Student: The target is a Cupin 2 conserved barrel domain-containing protein.

Target sequence: MPKVSKQSATNVQEFGPVTDRREEMNGYTVEFVSFGADADLDGPLQSLPDGKCQCPHWGYVIAGRMRFVFADHEEVYEAGDAFYQPPGHRPYVDGGTELLQFSPTDALARTEQAIIDWMGRQQDGTP

Starting minibinder: MSAEDRRALRDAYMELFFYAATLPELTEATIDAVIAREKRKYPNMSTELIRRHLRRLARKLNQ

Modelled complex:
Amino acid sequence: MPKVSKQSATNVQEFGPVTDRREEMNGYTVEFVSFGADADLDGPLQSLPDGKCQCPHWGYVIAGRMRFVFADHEEVYEAGDAFYQPPGHRPYVDGGTELLQFSPTDALARTEQAIIDWMGRQQDGTP
Amino acid sequence: MSAEDRRALRDAYMELFFYAATLPELTEATIDAVIAREKRKYPNMSTELIRRHLRRLARKLNQ
């Protein structure tokens, strides 16, 4: 299928207040992500080995607003903006935001597996 | 642990990760919500095993 929409995406996952609708297309994963609440992804991402997301994202803000914090400033992206999130990004997303984003499938899978691996390690009593 | 338990736990870990991004603290109510959602997808999952993992994880994430 050369296209996907929120309604046609075959993999739909609900992560609490975040809904992810995705399709893999030619080595990239296309995601429609809906945020039902304000999200600070910086905190949980610090649990990963490098303290950050290693997956780059190219995207478009369909609705709402998100912020990227850099060492010396932050940038705000609003509805109508196209964006590039380099590896190591730390996003803050307003509730009500709707994103379309594209990520290399292998990089996204590695990032997700790193989160799951970290979560699993907490069961062994590691401080 | 069954294959169903492993799938449920994997999904539950990701769900709790995003709750940690949106809530100031993970509570028993949060864990209950995750359990309820996963049980609908995986009716035969070992609920108390999954709950035990989530409680331990929430304690770590709340620090």
């Amino acid at each position: 299928m050369p296209k996907v929409s929120k309604q046609s995406a075959t993999n739909v996952q609900e992560f609490g207040p975040v809904t992810d609708r995705r399709e893999e297309m030619n080595g990239y994963t296309v995601e429609f992500v809906s945020f039902g609440a304000d999200a600070d992804l910086d905190g949980p991402l610090q649990s990963l080995p490098d303290g950050k997301c290693q997956c780059p994202h190219w995207g478009y803000v369909i609705a709402g607003r998100m912020r990227f914090v850099f060492a010396d400033h932050e940038e705000v992206y609003e509805a109508g903006d196209a964006f590039y999130q380099p590896p190591g990004h730390r996003p803050y997303v307003d509730g009500g935001t709707e994103l379309l984003q594209f990520s290399p499938t292998d990089a996204l899978a590695r990032t997700e597996q790193a989160i799951i691996d970290w979560m699993g390690r907490q069961q062994d009593g590691t401080p | 642990m069954s294959a169903e338990d492993r799938r449920a736990l994997r999904d539950a870990y990701m769900e709790l990760f995003f709750y940690a991004a949106t809530l100031p603290e993970l509570t028993e109510a949060t864990i209950d919500a995750v359990i309820a959602r996963e049980k609908r997808k995986y009716p035969n999952m070992s609920t108390e095993l999954i709950r035990r993992h989530l409680r331990r994880l929430a304690r770590k994430l709340n620090q």

Every structure and outcome here is computed, with nothing measured in a lab.

The first step is Phe17Trp. The binder's Phe17, in helix 1, rests against the target's Pro44, Leu45, Ile115 and Met119. Would this swap hurt how the binder sticks?

Tutor: Yes, it's predicted to hurt. Tryptophan hydrogen-bonds to the target's Asp40 and lies along Asp42, Gly43 and Pro44, leaving Leu45, Ile115 and Met119 behind. The larger ring probably fits that hydrophobic patch poorly. The starting design remains the baseline.

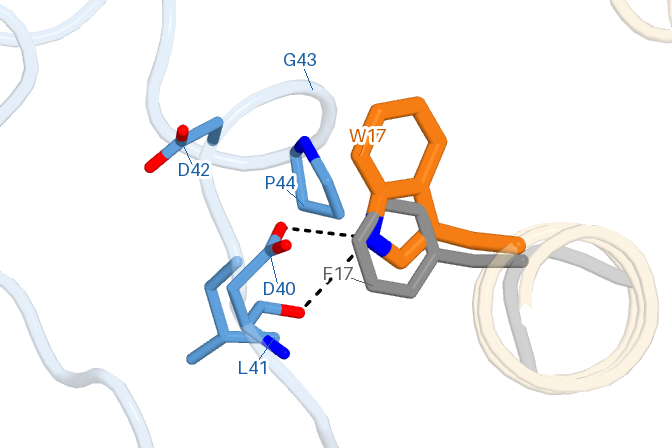
Phe17Trp by target residues Asp40 to Pro44, with the old binder laid onto the new pose, the old side chain gray, the new one orange and the target blue. These views use one predicted model apiece and draw its polar contacts as dashes; the description keeps to bonds found in a majority of the models.

Student: The binder's Ala21 touches the target's Leu41 and Pro44, and its backbone hydrogen-bonds to that of Asp40. Does Ala21Tyr make a weaker binder?

Tutor: Yes, weaker in the prediction. Tyrosine keeps those contacts, but binder Phe18 loses target Leu41, and binder Tyr19 loses target Pro17. A bulky ring where the backbones meet may dislodge its neighbours.

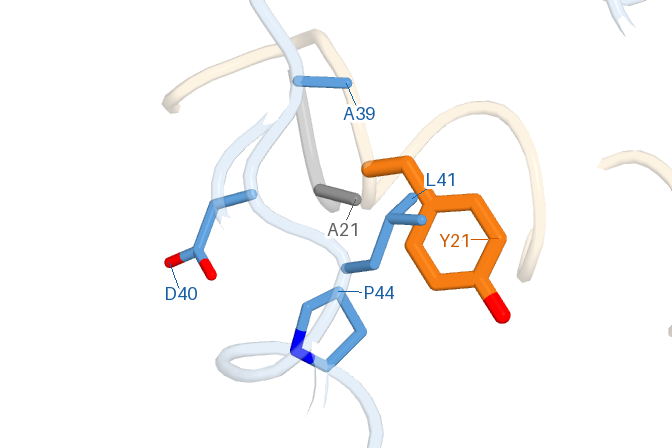
Ala21Tyr beside the target's Asp40, Leu41 and Pro44.

Student: The binder's Phe18 contacts the target's Phe15, Val18 and Leu41, while its Tyr19 covers target Gly16 and Pro17. Would I regret ordering Phe18Leu with Tyr19Gly?

Tutor: Probably; predicted binding gets far worse, and the binder can't be placed reliably. Both rings are gone and glycine tends to loosen helices, but the two swaps' effects can't be separated.

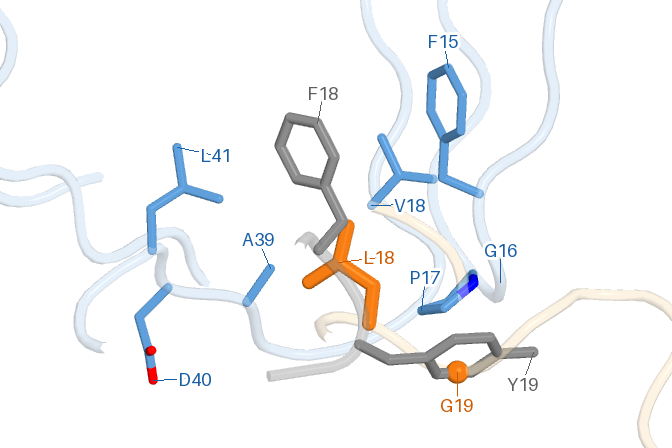
Phe18Leu and Tyr19Gly with the target's Phe15 to Val18 and Leu41.

Student: Binder Arg10 hydrogen-bonds to target Gln113 and touches Ile116. Binder Phe17 fills its hydrophobic patch, and Arg37, in helix 2, forms a salt bridge with target Glu14. Would Arg10Thr, Phe17Met and Arg37Tyr together hurt?

Tutor: Yes, they're predicted to hurt badly. No trustworthy arrangement of the complex emerges. Giving up both arginines and an aromatic ring may remove too much support at once.

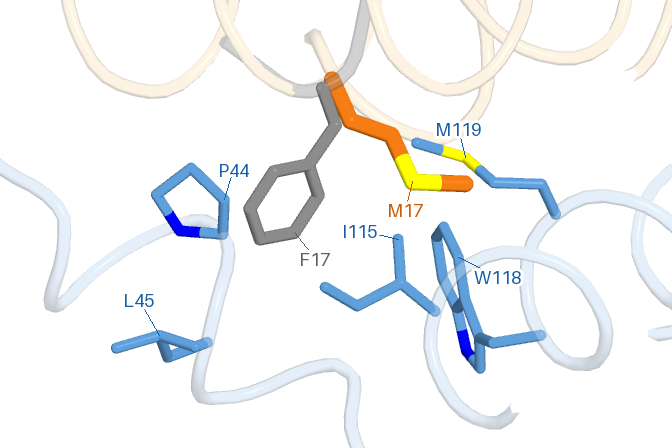
Phe17Met, laid onto the earlier design's pose, among the target's Pro44, Leu45, Ile115 and Met119.

Student: Binder Glu15 leans on target Phe15, while binder Glu38 has no lasting contact with the target. Do Glu15Asp and Glu38Gln weaken binding?

Tutor: No, they're predicted to strengthen it, and both enter the baseline. Asp15 hydrogen-bonds to the backbone of target Gly16. The shorter side chain plausibly suits that loop, though Glu38Gln could also contribute.

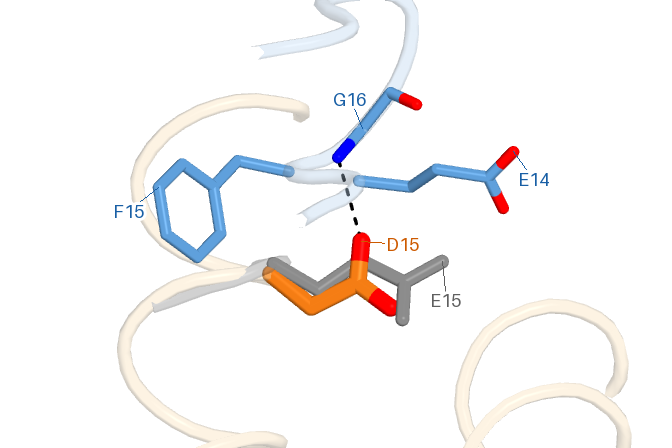
Glu15Asp next to the target's Glu14, Phe15 and Gly16.

Student: Binder Tyr19 lies over the target's Gly16 and Pro17. Is Tyr19Trp a swap I'd regret?

Tutor: No, it improves predicted binding and is carried forward. Tryptophan covers the same residues, and its broader ring probably suits the exposed glycine backbone and proline ring. Binder Arg40 also gains a salt bridge to target Glu14, while binder Thr22 loses target Ala39.

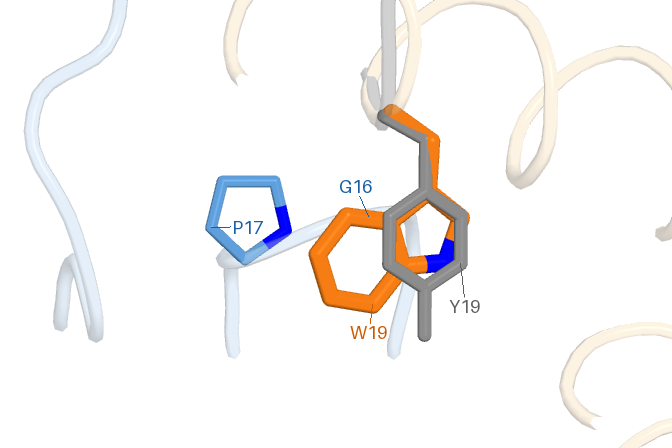
Tyr19Trp against the target's Gly16 and Pro17.

Student: Binder Asp15 now touches target Phe15 and hydrogen-bonds to Gly16 through both backbone and side chain. Would Asp15Tyr hurt?

Tutor: Yes, a large loss is predicted. Tyrosine rests on the target's Glu14 and Phe15, but the bonds to Gly16 vanish. Binder Arg37 also loses its bond to Gly16, and binder Trp19 slips off target Pro17. Aspartate seems to organize the grip on this loop.

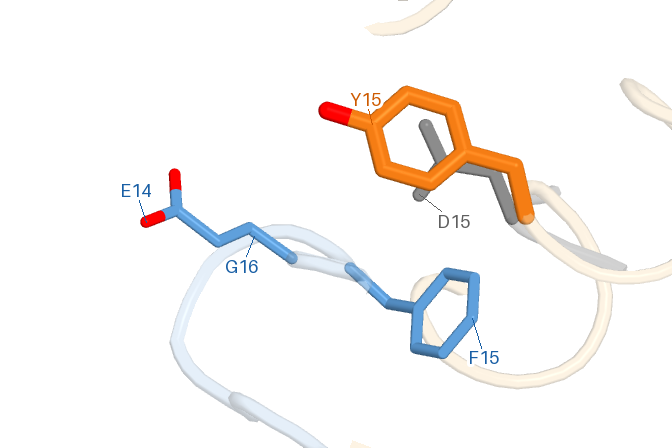
Asp15Tyr alongside the target's Glu14, Phe15 and Gly16.

Student: Does Arg10Val make a weaker binder, given that the arginine bonds to target Gln113 and touches Ile116?

Tutor: Yes, it's expected to be weaker. Valine keeps Ile116 but cannot hydrogen-bond to Gln113, which likely matters. Other binder contacts with the target's Gly120, Glu112 and Pro17 drop away too.

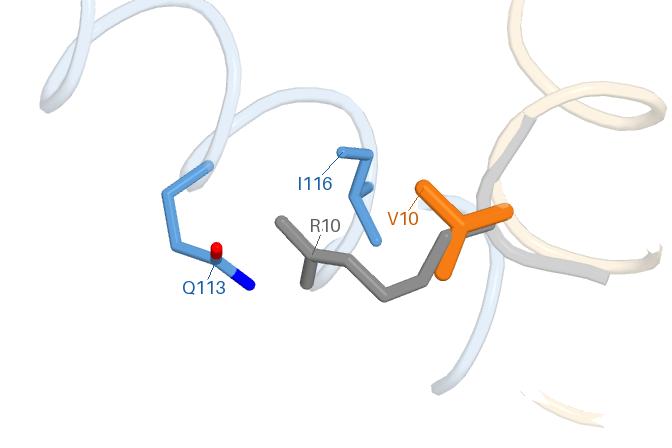
Arg10Val near the target's Gln113 and Ile116.

Student: Binder Phe17 occupies its patch, now including target Trp118, and binder Lys60, in helix 3, touches target Gln122. Would I regret Phe17Tyr with Lys60Ile?

Tutor: Probably; modelled binding is much worse. Tyr17 turns to hydrogen-bond with the target's Asp40, Asp42 and Gly43, abandoning most of the patch, and Ile60 only grazes Gln122. The resemblance to Phe17Trp suggests that a polar group on this ring is unwelcome, although Lys60Ile may share the blame.

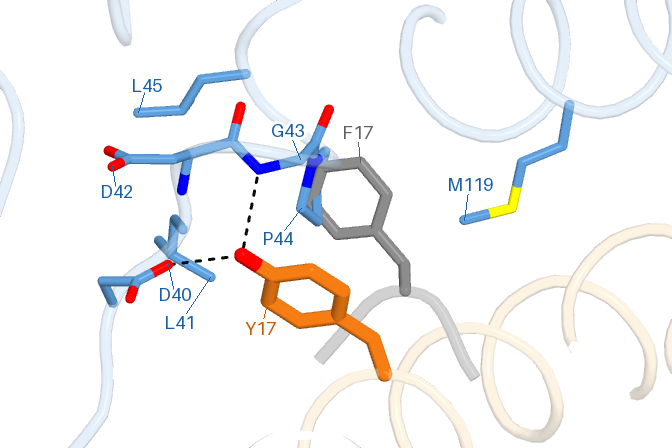
Phe17Tyr with the target's Asp40 to Leu45 and Met119.

Student: Binder Thr22 touches target Pro17, while the binder's Asp5 and Ala33 make no consistent target contact. Would Asp5Thr, Thr22Ala and Ala33Ile hurt?

Tutor: No, they're actually predicted to help, and all three join the baseline. Ala22 still touches Pro17 and the others stay off the interface, so contacts don't explain the gain. Alanine's preference for helices is one possibility.

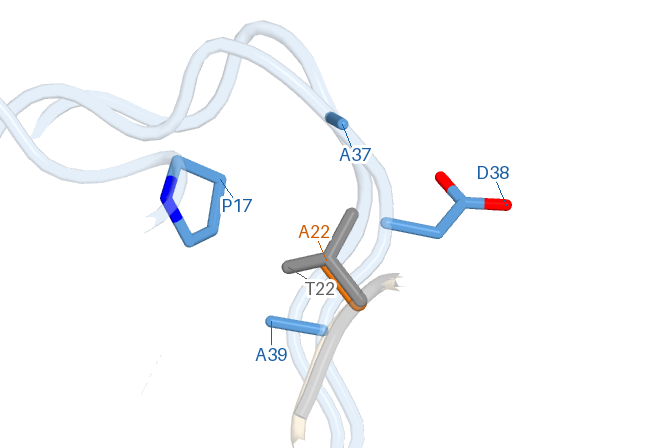
Thr22Ala by the target's Pro17 and Ala37 to Ala39.

Student: With binder Asp15 holding target Gly16, and binder Lys60 against target Gln122, do Asp15Leu and Lys60Arg weaken binding?

Tutor: Yes, greatly in the prediction, which finds no dependable binding position. Leucine's side chain can't hydrogen-bond to Gly16, a likely cause given Asp15Tyr, but Lys60Arg isn't tested alone.

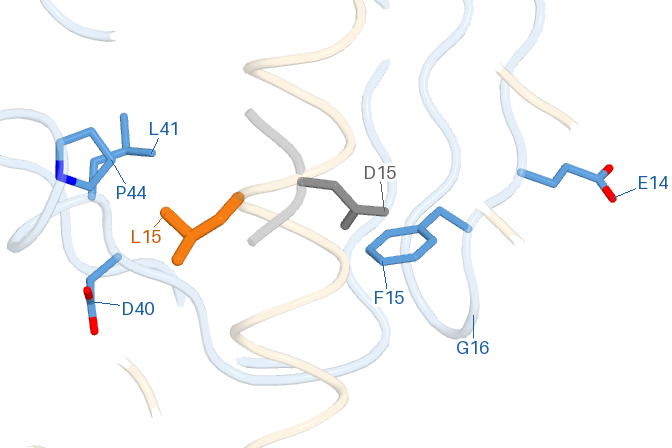
Asp15Leu with the target's Glu14 to Gly16, Asp40, Leu41 and Pro44.

Student: Asp15His with Arg40Tyr replaces that same aspartate and an arginine salt-bridged to target Glu14. Is that an order I'd regret?

Tutor: Probably; computed binding falls sharply, and how the binder sits becomes uncertain. Tyrosine lacks the charge for the bridge, and histidine may not reproduce aspartate's fit. Either could be responsible.

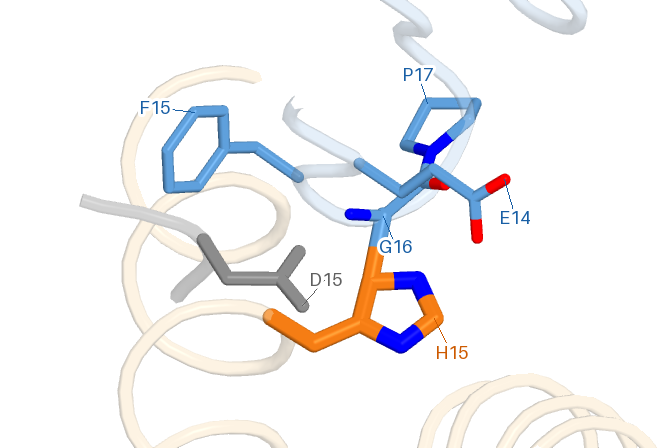
Asp15His beside target residues Glu14 to Pro17.

Student: Binder Arg10 bonds to target Gln113, binder His53 contacts target Gln123, and binder Leu57 touches target Met119, Gln122 and Gln123. Would Arg10Ser, His53Thr and Leu57Ile hurt?

Tutor: Yes, they're predicted to hurt a lot. The binder shifts: Ser10 keeps only target Ile116, Thr53 meets target Trp118, and Ile57 moves to target Ser47. Losing the Gln113 bond may contribute, as with Arg10Val, but no single swap can be assigned the shift.

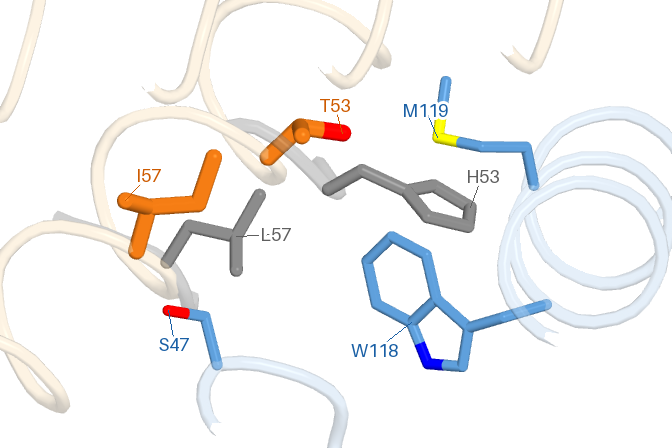
Leu57Ile and His53Thr near the target's Ser47, Trp118 and Met119, with the old binder laid onto the new pose.

Student: Binder Ala22 touches target Pro17. Does Ala22Arg make a weaker binder?

Tutor: Yes, weaker as modelled. Arginine keeps Pro17, reaches target Ala37 and hydrogen-bonds to the backbone of target Asp38, so these contacts don't account for the loss. Perhaps pinning down a long, flexible side chain costs more than it returns.

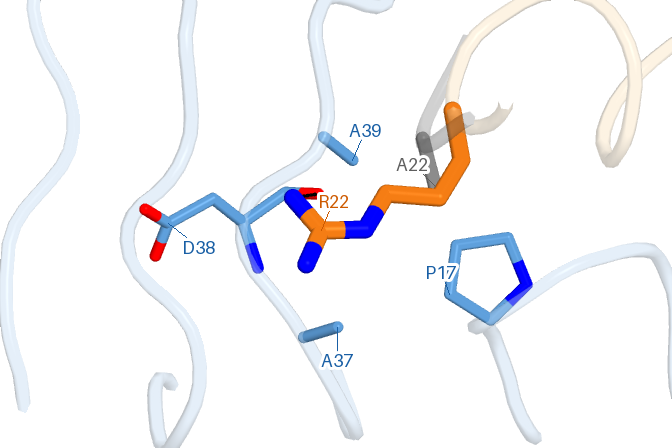
Ala22Arg with the target's Pro17, Ala37 and Asp38.

Student: Binder Trp19 covers target Gly16 and Pro17, while binder Arg37 touches target Glu14 and bonds to Gly16's backbone. Would I regret Trp19Thr with Arg37His?

Tutor: Probably; binding is predicted to be far worse. Thr19 hardly reaches the loop, and His37 has no stable target partner. The binder moves, and its Arg10 loses target Gln113 and approaches the target's similarly charged Arg22. The pair apparently releases the hold on this loop.

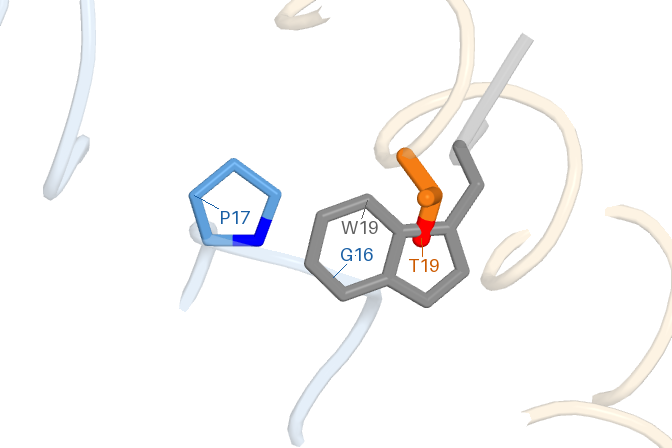
Trp19Thr at the target's Gly16 and Pro17.

Student: Arg10Gln, Trp19Tyr and Arg37His change those same two loop-holding residues, plus the partner of target Gln113. Would they hurt?

Tutor: Yes, they're expected to hurt. Gln10 keeps target Ile116 but loses Gln113. Tyr19 still covers the loop, and His37 hydrogen-bonds to target Glu14 instead of Gly16, while binder Arg40 loses its salt bridge. Earlier single swaps favor arginine at 10 and tryptophan at 19, so the cost may be shared.

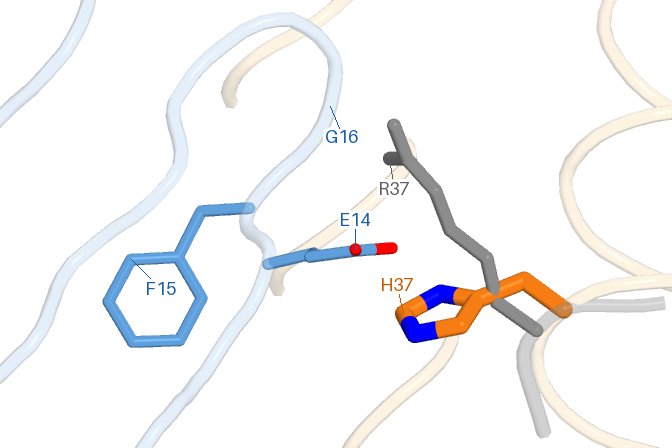
Arg37His near the target's Glu14, Phe15 and Gly16.

Student: Binder Leu57, in helix 3, lies against the target's Met119, Gln122 and Gln123. Does Leu57Ala make a weaker binder?

Tutor: No, a stronger one is predicted, and it becomes the baseline. Alanine keeps only Met119, but binder Lys60 gains a hydrogen bond to target Trp118's backbone, and the binder's Met14 and Phe17 reach target Phe15 and Leu48, respectively. Some contacts go, including binder Arg40's salt bridge. A smaller side chain may let helix 3 settle more comfortably against the target.

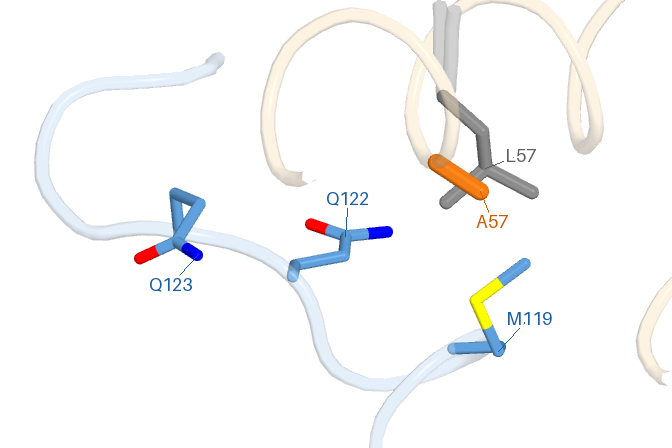
Leu57Ala beside the target's Met119, Gln122 and Gln123.

Student: Which design comes out best overall?

Tutor: That one, carrying Asp5Thr, Glu15Asp, Tyr19Trp, Thr22Ala, Ala33Ile, Glu38Gln and Leu57Ala. It's predicted to bind far better than the start, with a confidently modelled interface.

Final sequence: MSAETRRALRDAYMDLFFWAAALPELTEATIDIVIARQKRKYPNMSTELIRRHLRRAARKLNQ

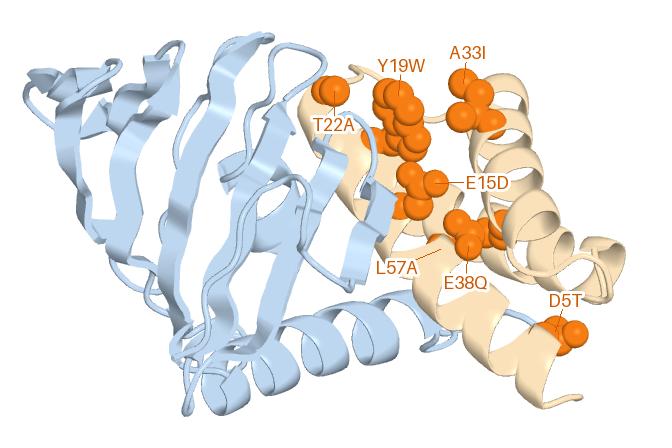
The whole final complex, with the target pale blue, the binder pale orange and side chains that differ from the start as orange spheres.

Student: So what does this target want from a binder?

Tutor: The predictions favor an interface carried by binder helix 1. Its Phe17 supplies a nonpolar ring for the target's Pro44, Leu45, Leu48, Ile115 and Met119, with binder Met14 and Phe18 adding hydrophobic contact nearby. At the target's Gly16 and Pro17, they favor a short hydrogen-bonding aspartate at binder position 15 and a broad tryptophan at 19. Long arginines at binder positions 10 and 37 reach target Gln113 and Glu14, though 37 is never changed alone. Small alanines suit binder positions 21 and 57, and probably 22.

The predictions argue against larger, more polar rings at binder position 17, bulk at 15, 21 or 22, shortening Arg10, and stripping the rings from 18 and 19 together. They also caution against chasing new hydrogen bonds at the expense of the hydrophobic patch.